Substitutions in a minibinder against an SRPBCC domain-containing protein

The target is an SRPBCC domain-containing protein from unclassified Anaerolineae, or possibly one domain of it.

Target sequence: MKRIDDEIRYSTFVRAPPEEVYDGIAIAKGLDGWLTDGSRVDPRPGGELFFRWKDFGAERITDEAHCPILEAERGKRFVFQWKPDTPHYYTTIEIDFEPVESGTIVHLREHGYQDTPSELRAMLYCSAGWGEALTLWKYYTEHGIRY

Starting binder sequence: MTEEEFLEVFNNAVSPLDLLFFLLVEFPEDEKVRALFEKFRKAGTLTEEIQEEIFELFREYYPDFPVENGGRFRRFR

Co-folded model of the target and the binder:
């Protein structure tokens, strides 16, 4: 199956140390603070990132996702596989944590979308979703704001 | 807020939601800001209406730094 070369890319500044920012996605307590409800995370190569949403949004979505973790280095790097709407393949999400004087720059990339019209639309939706998710993650980490 | 603070907020925004959350931090007891945040929470995501309301509200509180809906925040639907 042919995959597109383009990728989703974001960089955002979070006013917090890299380890604290990392724990917001790679530790279940952190992840449940801004995105999920009942997640589990085994942050190691070969571990699992288990997302759970309960009664989420206007459509009251209850859903789960099981994502293999490929890399997990606290405060530096977190890489996991993600499932678009199609259950037959994974994309890859790579997150790098760059320490700077007053906090952390989070670099997020997602790549590996299949080159079909439906998967290209899924990529556009996912890109918008990552922008919103990064905002939620940032403000939870900096200010304790829960979504 | 200073021009430098504004540019940091605006240039680091990865979505219009950054502007809303900035307002929530700066004005946590403000009824309009809280109502808009609750509207977002109920929707679960940004809608065209919520996005426009964010820019309108930000311009109301920071008229010296007028922001425009569109550009890199343009919606695809």
């Amino acid at each position: 199956m042919k995959r597109i070369d383009d990728e989703i890319r974001y960089s955002t500044f979070v006013r917090a140390p890299p380890e604290e920012v990392y724990d917001g996605i790679a530790i279940a307590k952190g992840l449940d603070g801004w995105l999920t409800d009942g997640s589990r995370v085994d942050p190691r190569p070969g571990g699992e990132l288990f997302f759970r949403w309960k009664d989420f949004g206007a459509e009251r979505i209850t859903d789960e996702a099981h994502c293999p973790i490929l890399e997990a280095e606290r405060g530096k790097r977190f890489v996991f596989q993600w499932k678009p709407d199609t259950p037959h393949y994974y994309t890859t999400i790579e997150i790098d944590f760059e320490p700077v004087e007053s906090g952390t720059i989070v670099h997020l990339r997602e790549h590996g979308y299949q080159d079909t019209p439906s998967e290209l639309r899924a990529m556009l939706y996912c890109s918008a979703g990552w922008g919103e998710a990064l905002t939620l993650w940032k403000y939870y980490t900096e200010h304790g704001i829960r979504y | 807020m200073t021009e430098e603070e504004f540019l940091e907020v605006f240039n680091n925004a990865v979505s219009p939601l950054d502007l809303l959350f900035f307002l929530l931090v700066e004005f946590p007891e403000d009824e309009k800001v809280r109502a808009l945040f609750e509207k977002f929470r109920k929707a679960g995501t940004l809608t065209e209406e919520i996005q426009e309301e964010i820019f309108e509200l930000f311009r109301e509180y920071y008229p010296d730094f007028p922001v425009e809906n569109g550009g890199r925040f343009r919606r695809f639907r």

All structures and binding effects here are predictions from computer-modelled interfaces, not measurements.

What does L24K do in the binder's second helix? It is predicted to destabilize the complex severely. In the starting design, our first reference, L24 rests against target I145, whereas the variant cannot be placed reliably. A charged lysine is probably a poor neighbor for that hydrophobic side chain.

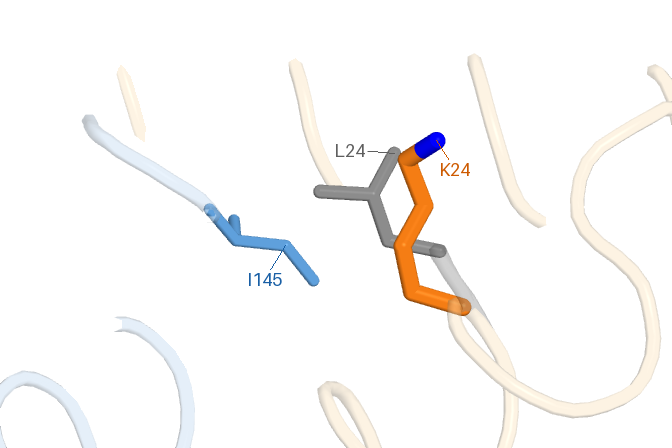
L24K near target I145, with the old side chain in gray, the new one in orange and target residues in blue. Here and below, any dashes link polar atoms that lie close in one sampled model; the text counts only contacts that most of the models share.

How does D18M, in the same helix, fare? The substitution is predicted to destabilize the complex greatly. D18 touches and hydrogen-bonds to target T135. Methionine is longer and cannot reproduce that bond, which may explain why no dependable binding arrangement emerges.

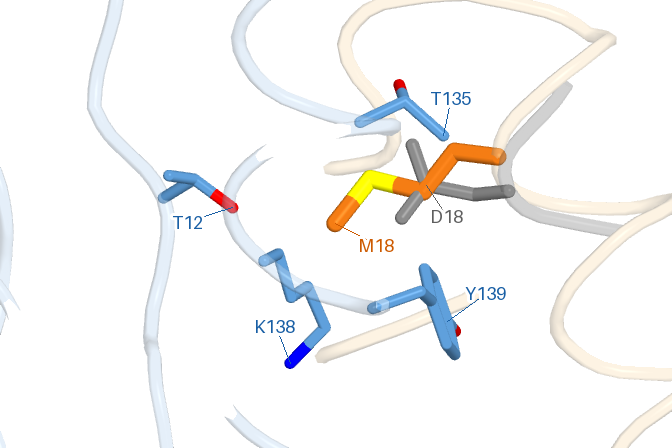
D18M beside target T135, K138 and Y139.

What follows from L46A, in the loop after the third helix? It is predicted to destabilize the complex. Alanine keeps the backbone hydrogen bond to target E132 but loses leucine's side-chain contact there. Other contacts rearrange, and the salt bridge between binder E8 and target R15 disappears. Leucine's bulk seems to help seat the binder.

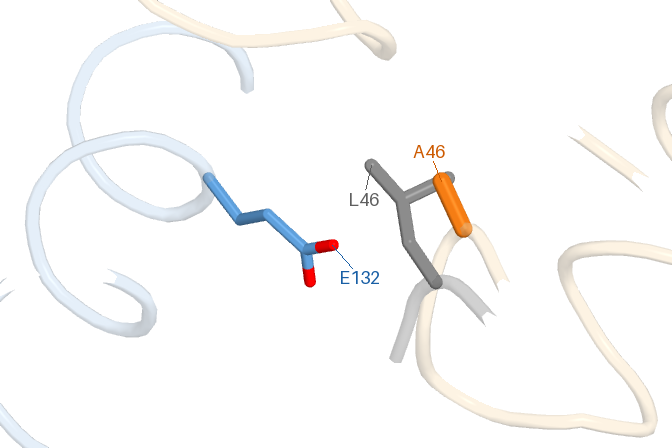
L46A beside target E132.

What happens with V14S and V25Y together? The pair is predicted to destabilize the complex sharply. V14, in a loop, lies against target Y10, T12 and G131, while V25, in the second helix, meets target Y139 and H143. The variant has no trustworthy placement. Serine gives up hydrophobic surface and tyrosine may crowd its site, but either could be responsible.

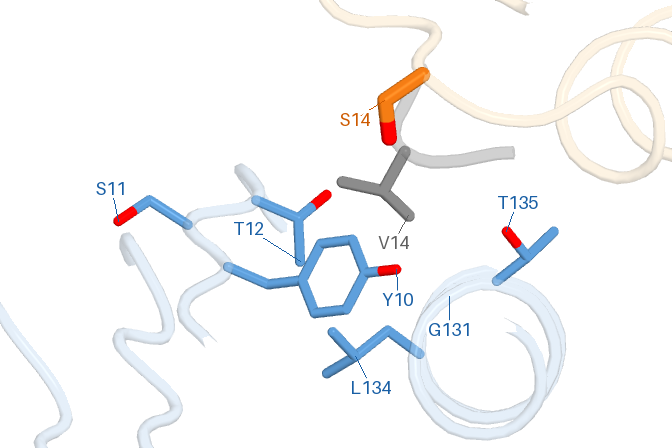
V14S among target Y10, T12, G131 and T135.

How does the binder respond to E8F with G44P? Together they are predicted to destabilize the complex severely, leaving its geometry uncertain. Phenylalanine cannot keep the salt bridge from first-helix E8 to target R15. Proline restricts the loop where the G44 backbone hydrogen-bonds to target Y147. This trial cannot separate the two effects.

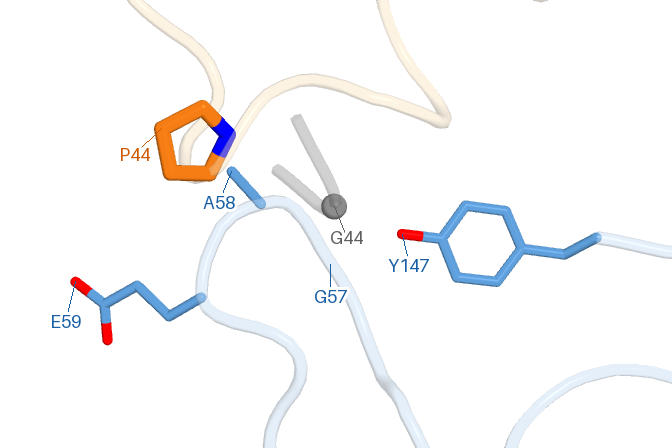
G44P near target G57, A58 and Y147.

What about V25P with R41Q? This combination is predicted to destabilize the complex greatly. In the reference, V25 contacts target Y139 and H143, and third-helix R41 leans against target Y147. The variant finds no reliable fit. Proline disrupts helical hydrogen bonding and is a plausible culprit, though glutamine may contribute.

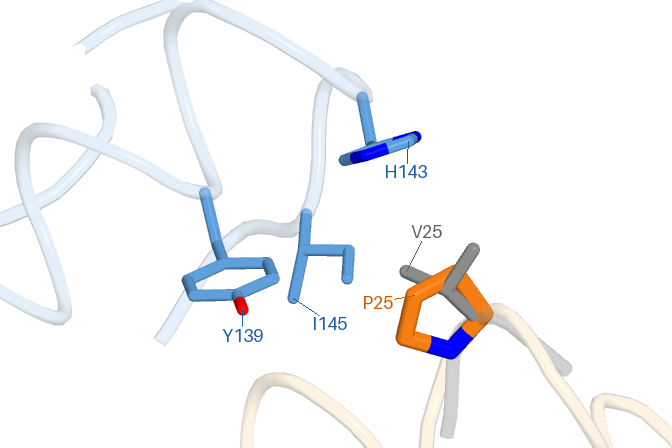
V25P near target Y139, H143 and I145.

What comes of pairing F21L with L46A? The two are predicted to destabilize the complex heavily, and the binder's placement becomes unclear. Second-helix F21 spans target T135, L136, Y139 and I145, while L46 lies against target E132. L46A alone costs less, so shrinking both may remove too much packing, but this does not reveal what F21L does by itself.

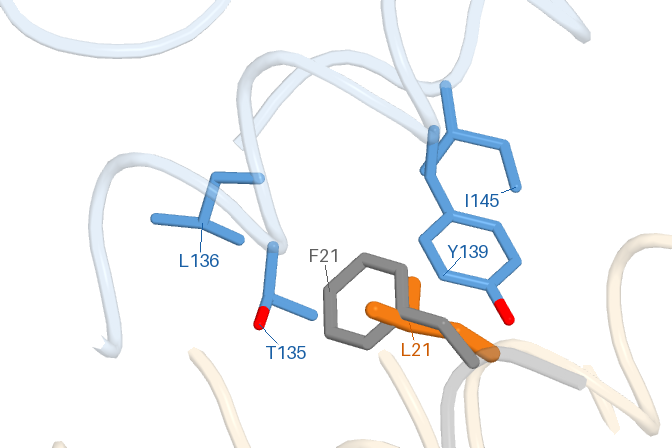
F21L among target T135, L136, Y139 and I145.

How does D18F compare with the reference? It is predicted to destabilize the complex severely. Like methionine, phenylalanine cannot supply aspartate's hydrogen bond to target T135, and it too yields no convincing arrangement. Both results suggest that this position needs a short, polar side chain.

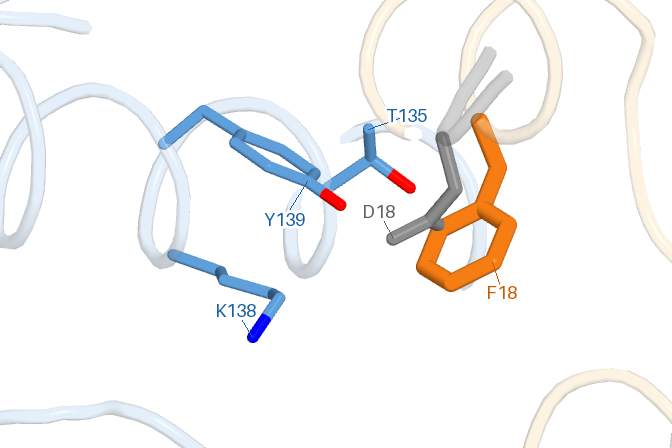
D18F beside target T135, K138 and Y139.

What do F37W and F40Y do in the third helix? They are predicted to stabilize the complex, and this design becomes the reference. F37 only grazes target I145 and R146, whereas the larger tryptophan fits against target L136, I145 and Y147. Y40 gives up target L136, keeps Y147 and uses its new hydroxyl to hydrogen-bond to E132. Meanwhile, binder D18 switches its hydrogen bond from target T135 to Y139, and binder L24 loses contact with target I145. Fuller packing and the added bond are both plausible benefits, and neither substitution can take sole credit.

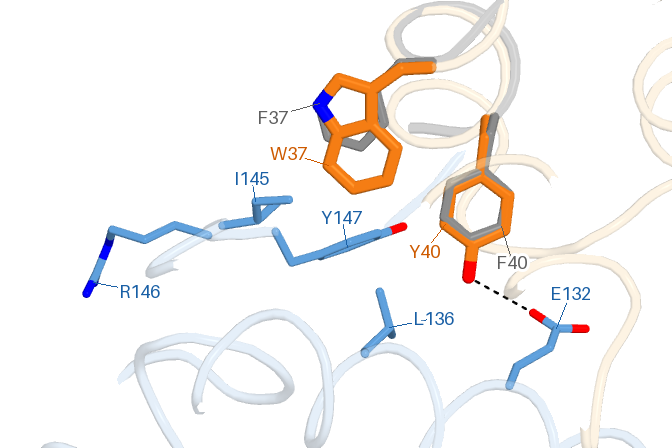
F37W and F40Y with target E132, L136, I145 and Y147.

What is the effect of R41K with L46S? The pair is predicted to destabilize the complex greatly, with no credible binding geometry. R41 touches target Y147 and shares a hydrogen bond involving backbone with it, and L46 contacts target E132. Lysine preserves the charge, while serine removes leucine's bulk, so the earlier alanine result makes L46S the likelier cause.

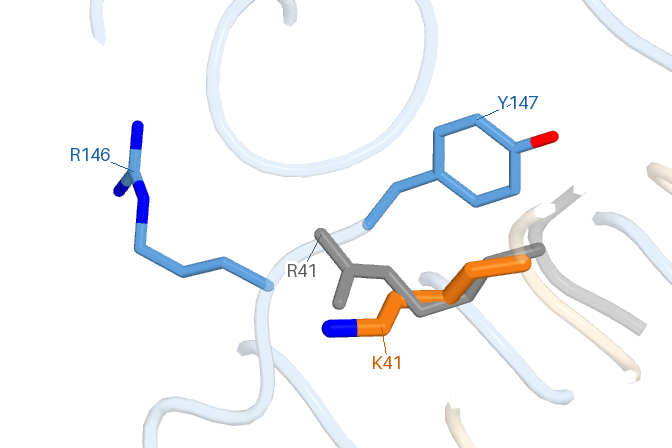
R41K near target R146 and Y147.

How does F22Q, in the second helix, turn out? It is predicted to destabilize the complex sharply. F22 merely brushes target Y139, whereas glutamine hydrogen-bonds to it, and binder N12 gains contact with target F13. These gains do not explain the result. The aromatic ring may support the binder's own fold.

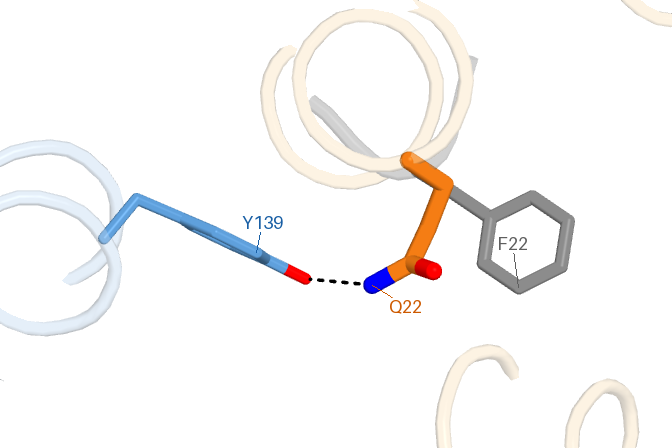
F22Q beside target Y139.

What does F21L do by itself in the current reference? It is predicted to stabilize the complex and is carried forward with W37 and Y40. Leucine keeps the contacts with target T135, L136 and Y139 but releases I145, which binder L24 touches again. With W37 also reaching target I145, a smaller side chain may fit more comfortably. The earlier F21L variant lacked W37 and Y40 and carried L46A, so context appears to matter.

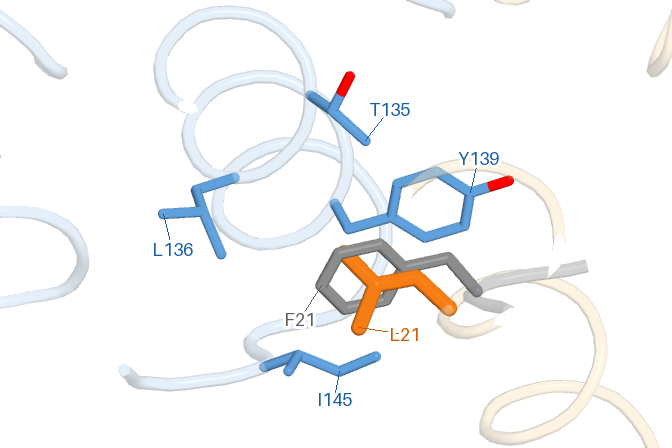
F21L with target T135, L136, Y139 and I145.

What results from E8F and N12L in the first helix? They are predicted to destabilize the complex. E8 loses its salt bridge to target R15, N12 loses its faint contact with target T12 and F13, and neither replacement finds a steady partner. Binder G44 also loses its hydrogen bond to target Y147. The salt bridge may matter, although E8F is never tested alone.

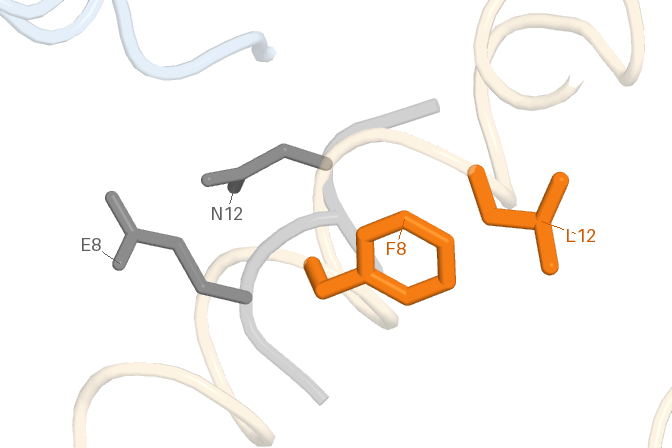
E8F and N12L, with no target residue near enough to be drawn.

How does G44T affect the design? The loop substitution is predicted to destabilize the complex severely. The G44 backbone hydrogen-bonds to target Y147, but the threonine variant cannot be positioned with confidence. Glycine may allow a backbone shape or close approach that branched threonine does not, which also fits the earlier proline result.

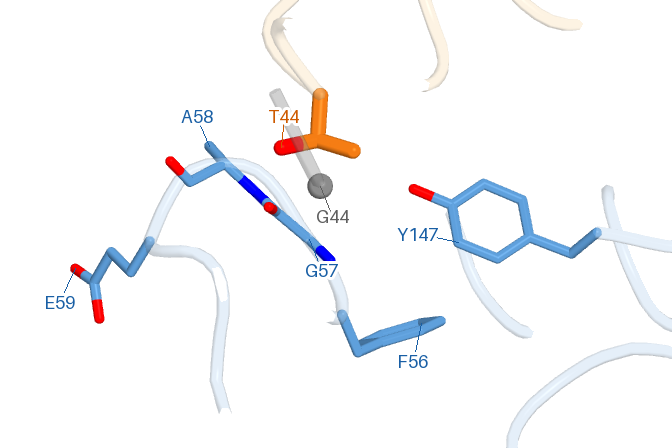
G44T near target F56, G57, A58 and Y147.

What about K42I, near the end of the third helix? It is predicted to leave the complex about as stable, so the reference stays. Lysine and isoleucine make the same backbone-to-backbone hydrogen bond with target A58, which probably explains why the side chain matters little.

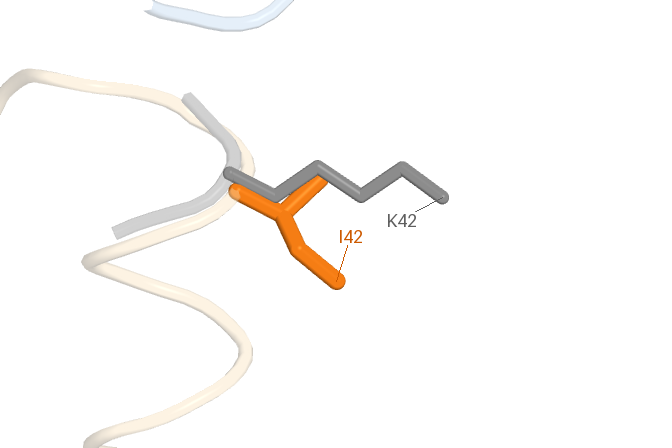
K42I, with no target residue close enough to appear.

How do L17V and R41K fare together? Their predicted effect on stability is negligible, and neither is kept. Second-helix L17 contacts target E132, T135 and L136, while valine reaches only T135. K41 still lies against target Y147 but loses arginine's hydrogen bond to its backbone. Both conservative changes seem tolerable, which strengthens the suspicion of L46S in the earlier pair.

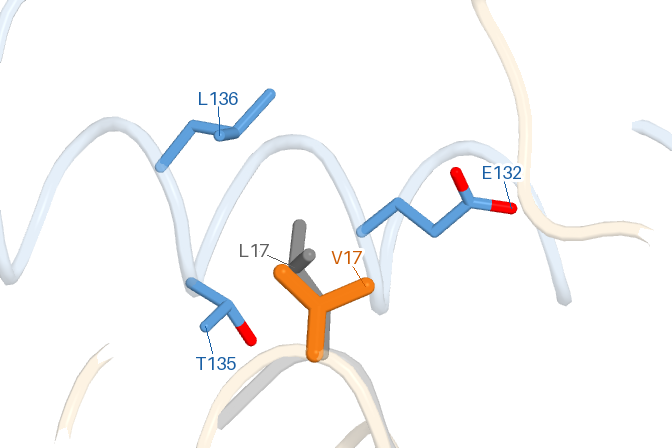
L17V beside target E132, T135 and L136.

What happens when L17S accompanies L46R? The combination is predicted to destabilize the complex greatly, leaving no reliable placement. Both original leucines touch target E132, and L17 also meets target T135 and L136. Serine sheds hydrophobic surface, and arginine, despite its charge, evidently provides no rescue through the nearby glutamate. Their separate effects are unknown.

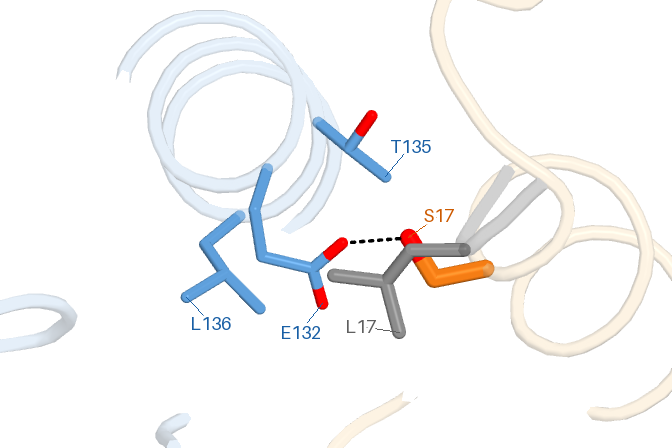
L17S near target E132, T135 and L136.

What does L46Y do? It is predicted to destabilize the complex severely. Tyrosine scarcely reaches target E132, losing leucine's close contact and backbone hydrogen bond. Binder S15 also parts from target G131, and binder D18 from target Y139. Since alanine is unfavorable too, leucine's particular size and shape seem to matter.

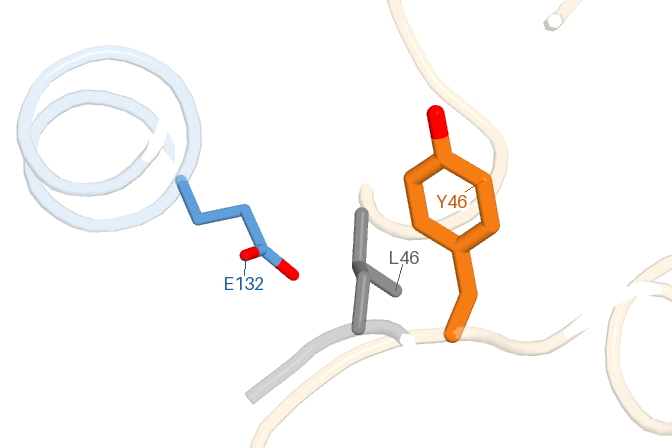
L46Y beside target E132.

How does A43I, at the end of the third helix, fare? The complex is predicted to be about equally stable, and the reference stands. Isoleucine keeps alanine's backbone-to-backbone hydrogen bond with target A58, so the added bulk appears to be accommodated without benefit.

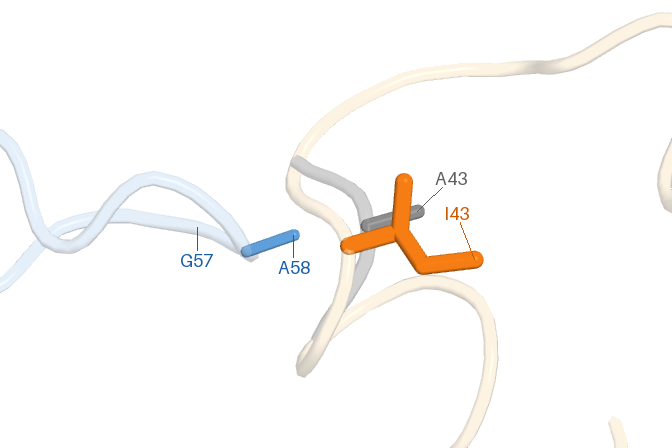
A43I near target G57 and A58.

The best design overall carries F21L, F37W and F40Y, which together are predicted to stabilize the complex greatly relative to the start.

Final binder sequence: MTEEEFLEVFNNAVSPLDLLLFLLVEFPEDEKVRALWEKYRKAGTLTEEIQEEIFELFREYYPDFPVENGGRFRRFR

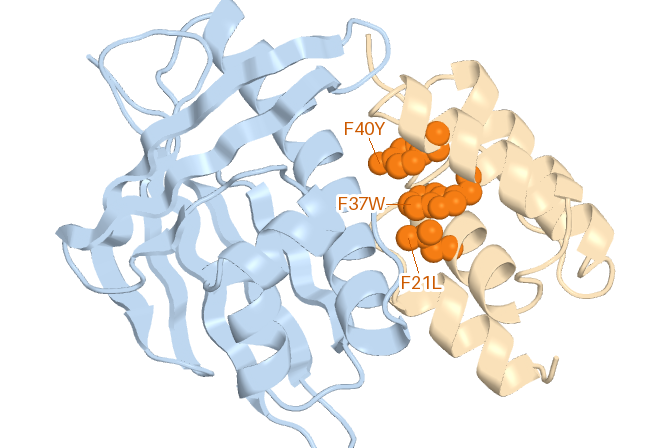
The final complex, with the target in pale blue, the binder in pale orange and the substituted side chains as orange spheres.

The predictions favor a binder that covers target T135, L136, Y139, I145 and Y147 with well-fitted hydrophobic side chains. Binder positions 17, 21, 24 and 25 supply aliphatic ones, with leucine preferred at 21 once W37 and Y40 are present, and V14 extends the contact to target Y10 and G131. The favored polar partners are binder D18 for target Y139, Y40 for target E132 and, less certainly, E8 for target R15.

Around the end of the third helix, the predictions favor keeping glycine at 44 and leucine at 46, whose backbones bond to target Y147 and E132. Positions 42 and 43 bind target A58 through backbone and each tolerates isoleucine. The modelled results argue against lysine at 24, large hydrophobic residues at 18, glutamine at 22, and shrinking or enlarging L46. Proline at 25 or 44 and serine at 14 or 17 also look risky, though each appears only alongside another substitution.